The target is the protein-export chaperone SecB, from Pseudomonadota.

Target sequence: MTDATQKKEEHAMFNIVGQFAKDISLECAVPPFAKESEGLNMQMDVGIGVRPLDKEEGAHEVVLKLRGEAKNKEEVSCYLAEVEYAGVFQVKNVTDEQLTPLLSIDGAALLFPFARQVLMNLISDAGYRAPMIAPVNFHAMYVQAQQSKEAKTA

Starting minibinder: MRVIFENDEGLSAAKKELLARLAKSLVEVDDATIYITRDDPDDDHSFTVNIEYERGGFNITMTFHIFV

Every structure here, and every gain, loss or tie, was computed rather than measured.

We began with three binder mutations, V27→A, R55→M and G56→P, and predicted engagement of the target waned. No reliable pose emerged. Originally, R55 had rested against target M132 and A134, and the backbone of G56 had hydrogen-bonded to target R129. Proline restricts a backbone and may have disturbed that loop, though the mutations could not be separated. The starting design remained our reference, the best so far.

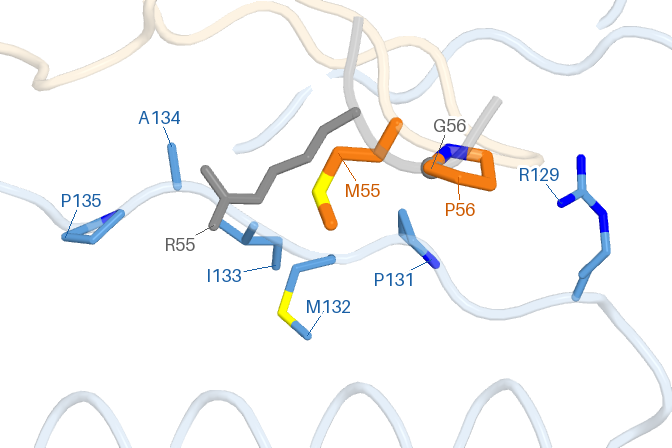
R55→M and G56→P overlaid on the earlier pose near target R129, M132 and A134, with old side chains gray, new ones orange and target residues blue. Only one of the repeated predictions is pictured each time, with dashes for its possible hydrogen bonds; only those that persist from model to model count as bonds in the text.

Carrying L22→I, V29→A and F58→Q, the binder was predicted to bind far better than the reference. In the binder's helix, I22 settled against target Q144, which leucine had only grazed. F58 had lain against target R129, A130 and P131, whereas glutamine hydrogen-bonded to the backbone of R129 and A130. An amide suits such exposed backbone, but credit belonged to the set, which became the reference.

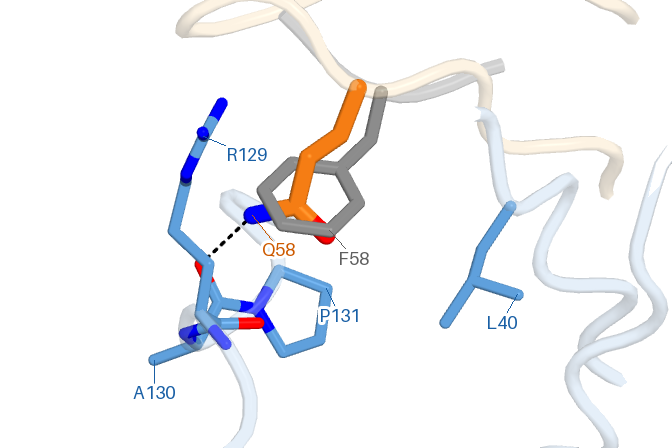
F58→Q beside target L40, R129, A130 and P131.

The computed effect of E28→G on binding was neutral. Glycine gave up side-chain contact with target P135 but kept the backbone hydrogen bond to it, suggesting that the backbone mattered more here. Binder Q58 also lost its bond to target A130. We kept E28.

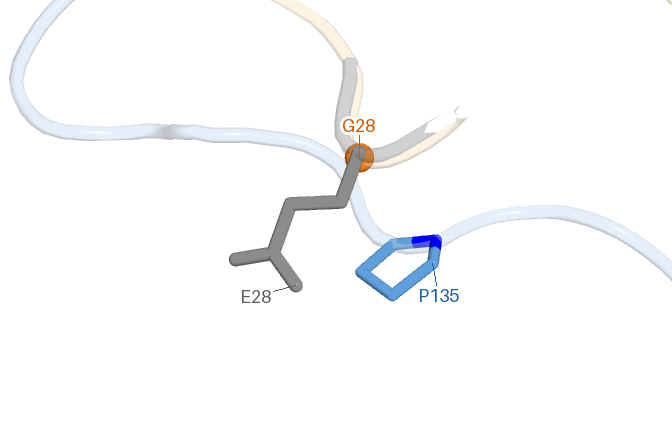
E28→G next to target P135.

For the variant with Q58→W and T61→Y, predicted affinity fell far below the reference. Tryptophan spread across target L40, N41, M42, A70, Y79 and R129 to P131, retaining the bond to R129 but not to A130. Y61 kept its backbone pairing with target M42 and M44 and leaned on N41 and Q43. The added contacts did not explain the loss; perhaps the large rings crowded the site. Neither was kept.

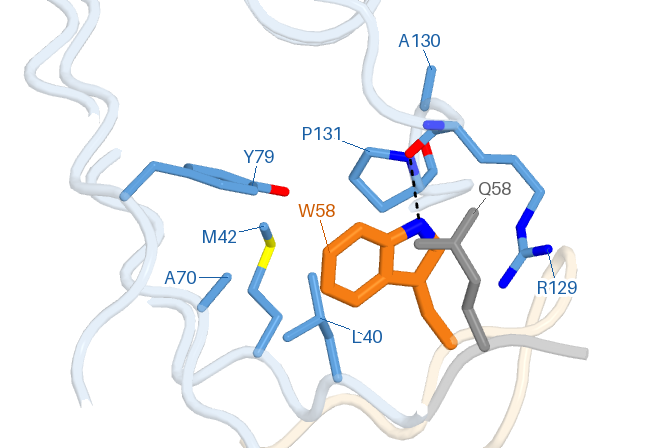
Q58→W among target L40, M42, A70, Y79 and R129 to P131.

With Y53→F and F64→L in place, the modelled binder badly underperformed the reference. It had no dependable pose. Y53 had hydrogen-bonded to the backbone of target A134, which phenylalanine, lacking the hydroxyl, cannot do, and F64 had packed against target M141. Either change could have been responsible, and we dropped both.

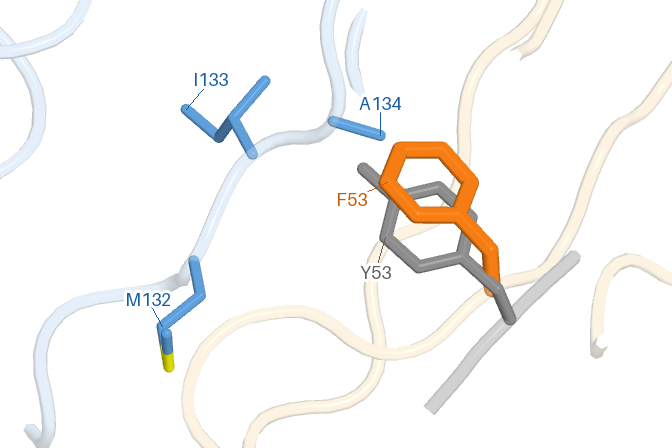
Y53→F overlaid on the earlier pose beside target M132, I133 and A134.

Predicted engagement by the L26→F variant intensified. Like leucine, phenylalanine made a backbone hydrogen bond to target N137 and touched A140 and M141, but it also reached Q144. The larger ring probably covered that face of the target's helix more fully. This became the reference.

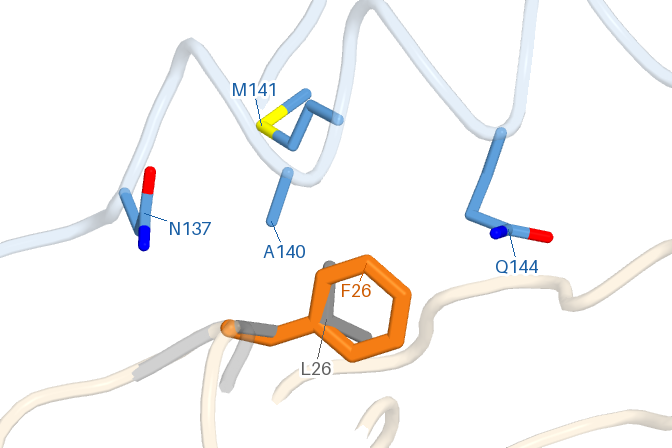
L26→F against target N137, A140, M141 and Q144.

Carrying Y53→I, the binder was expected to bind far worse. Isoleucine hardly reached target A134 and lost the hydrogen bond. Elsewhere, binder M62 came away from target M44 and V136, and Q58 lost its bond to A130. Tyrosine's reach and hydroxyl seemed to help seat the wider interface, so it stayed.

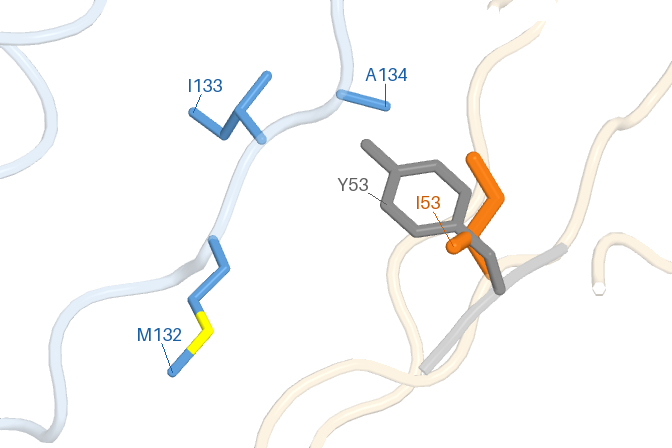
Y53→I beside target M132, I133 and A134.

The joint effect of R55→A and F67→Y on predicted binding was positive. Alanine touched target P131 where arginine had touched M132, while Y67 preserved the old contacts with target Q144, Q147, S148 and A151. Binder Y53 gained a hydrogen bond to the backbone of target M132. Binder Q58 traded its packing on target R129 and bond to A130 for packing on L40 and a bond to Y79. Removing arginine may have let these neighbours resettle, though neither mutation was tested alone. The pair entered the reference.

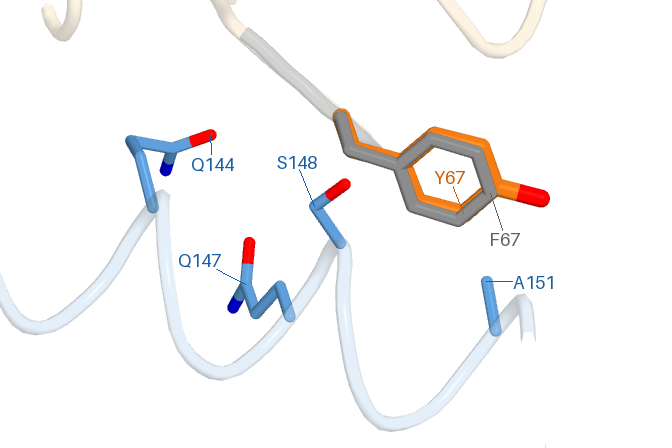
F67→Y along target Q144, Q147, S148 and A151.

Next came L11→V, F26→L and S46→R, and computed affinity decreased relative to the reference. Binder positions 11 and 46 made no lasting target contact before or after. Leucine at 26 kept target N137 and A140 but lost M141 and Q144, and binder Y53 lost its bond to target M132. The missing ring was the likeliest cause, and the reference stood.

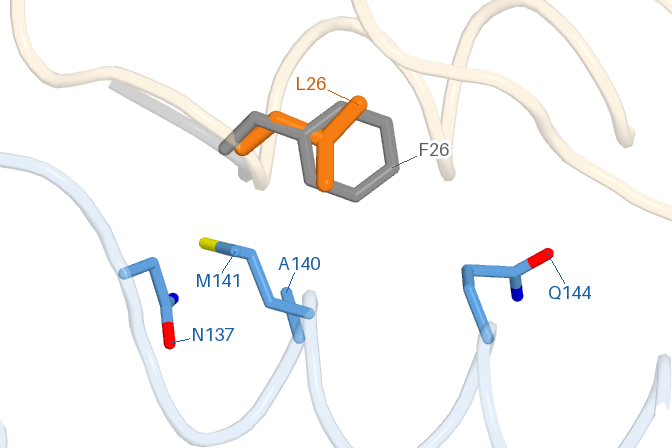
F26→L facing target N137, A140, M141 and Q144.

With F26→L and Q58→F, the binder fell far short of the reference in the predictions. L26 again lost target M141 and Q144. F58 lay against target R129 and P131 but could not make glutamine's hydrogen bonds to Y79 and the R129 backbone. Binder Y53, A55 and N59 also lost contacts. The size of the drop suggested that position 58 contributed, and we kept neither mutation.

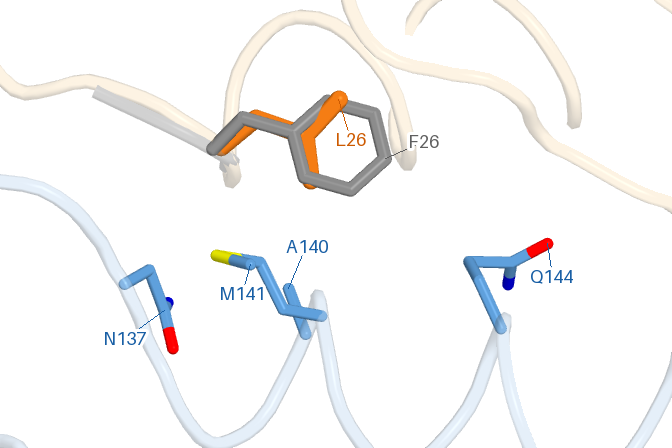
F26→L near target N137, A140, M141 and Q144.

Modelled engagement by the variant with F26→L and A29→D weakened. This time leucine held target A140 and M141 but still missed Q144, while aspartate, like alanine, only brushed target A134. Binder Y67 lost its contacts with target Q144 and Q147, and Y53 its bond to M132. Any cost of the new charge was inseparable from that of losing the ring. The reference was unchanged.

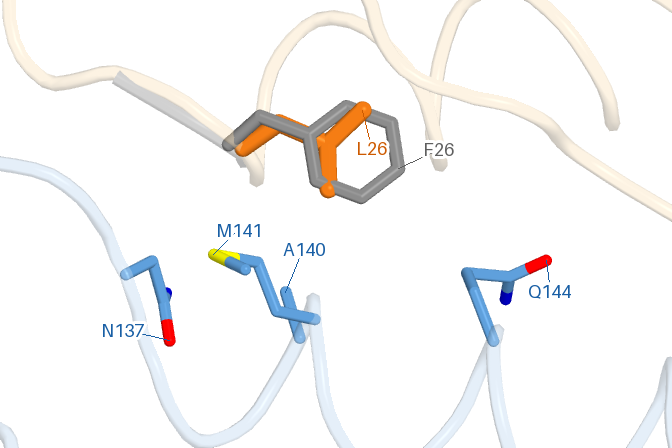
F26→L alongside target N137, A140, M141 and Q144.

Carrying S46→R alone, the binder was predicted to bind much like the reference. Neither side chain made steady contact with the target, so the added charge presumably had no partner there. Serine stayed.

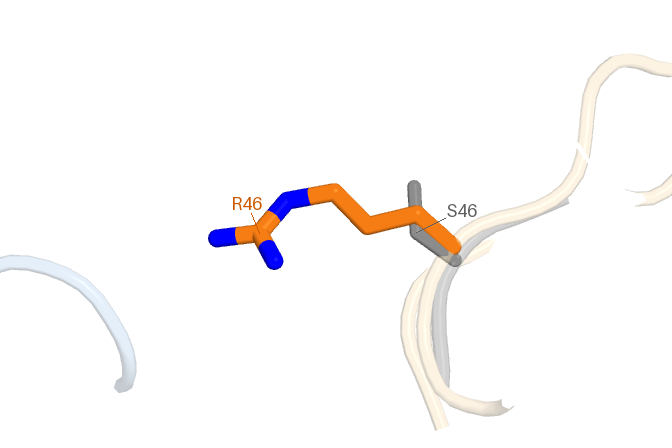
S46→R, with no target residue near enough to be drawn.

The effect of A29→I on computed binding was negative. Isoleucine packed against target A134, which alanine had scarcely touched, so the contacts alone offered no explanation. A bulky, branched side chain may have fitted this binder loop poorly. We retained alanine.

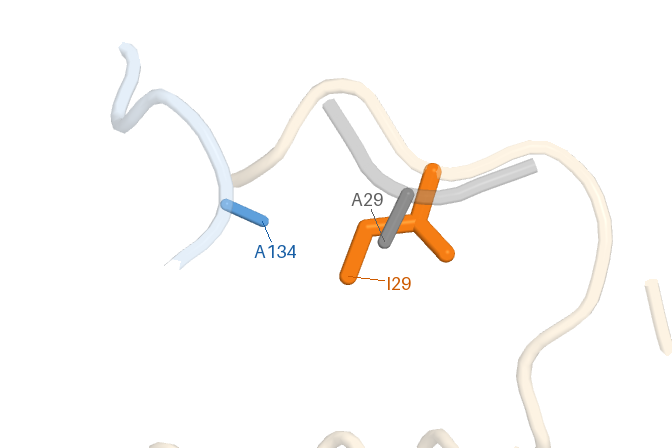
A29→I next to target A134.

For the variant combining F26→L, E28→G and S46→R, predicted affinity dropped. L26 lost target M141 and Q144, G28 kept only its backbone bond to target P135, and binder Y67 lost its bond to target Q144. Since E28→G and S46→R had each been neutral alone, the former in an earlier reference, the evidence pointed to position 26. Nothing was carried forward.

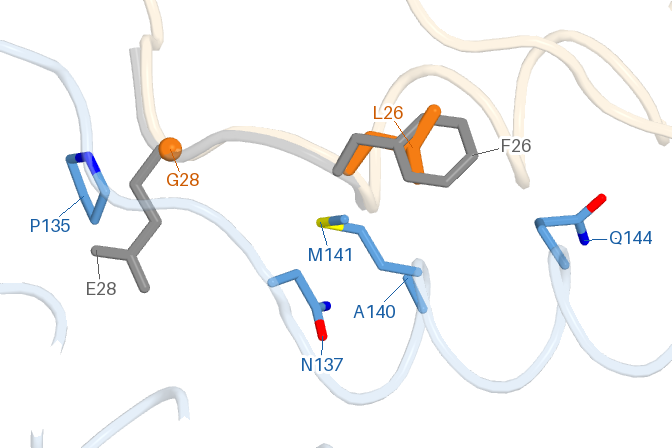
F26→L and E28→G with target P135, N137, A140, M141 and Q144.

With E28→K in place, the modelled binder roughly matched the reference. Lysine preserved both the backbone bond and the packing with target P135, so the sign of the charge appeared to matter little. Glutamate remained.

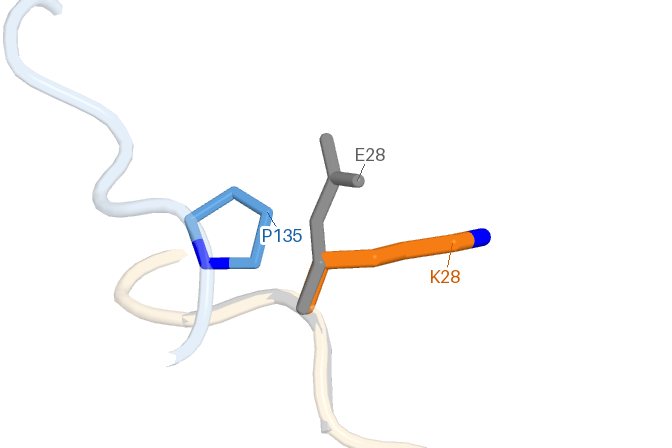
E28→K beside target P135.

Predicted engagement by the variant with E28→L, A55→E and I60→W waned sharply. No trustworthy pose was found. Position 28 had tolerated other changes, whereas A55 had sat against target P131, and I60 against M42 and P131. Adding charge and bulk around that proline may have disrupted the fit, but no mutation was isolated, and all were discarded.

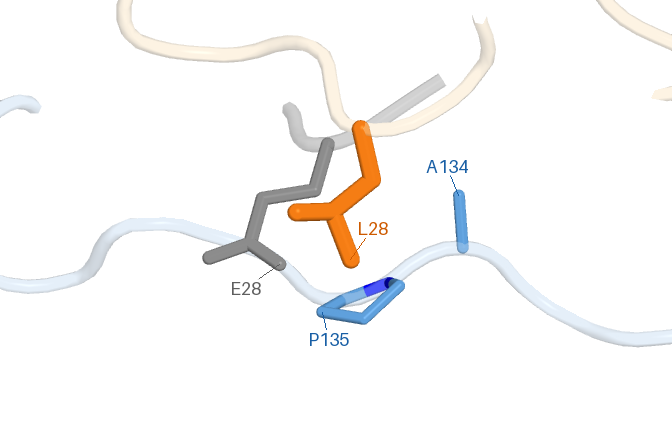
E28→L overlaid on the earlier pose near target A134 and P135.

The best design overall therefore carried L22→I, L26→F, V29→A, R55→A, F58→Q and F67→Y. It had a confidently modelled interface and was predicted to bind far better than the start.

Final sequence: MRVIFENDEGLSAAKKELLARIAKSFVEADDATIYITRDDPDDDHSFTVNIEYEAGGQNITMTFHIYV

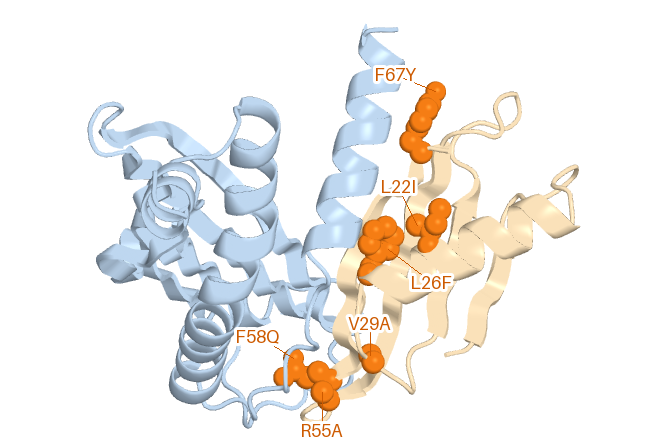
The final complex, with the target pale blue, the binder pale orange and side chains differing from the start as orange spheres.

So what did this target want? The predictions favored a binder strand pairing through N59 and T61 with the backbone of target L40, M42 and M44, flanked by hydrophobic I60 and M62. Along the target's helix, they favored phenylalanine over leucine at binder position 26, covering A140, M141 and Q144, accompanied by I22, F64 and Y67. Along the target's loop, they favored side chains that hydrogen-bond to exposed backbone: tyrosine at 53 for M132 and A134, and glutamine at 58 for R129, with a further bond to Y79.

Small residues at binder positions 29 and 55 accompanied the gains, while 28 and 46 tolerated changes of charge. The predictions argued against replacing Y53 or putting isoleucine at 29 and, less certainly because those mutations came in groups, against proline at 56 or large aromatics at 58, 60 and 61. Touching more of the target was not enough by itself to improve predicted binding.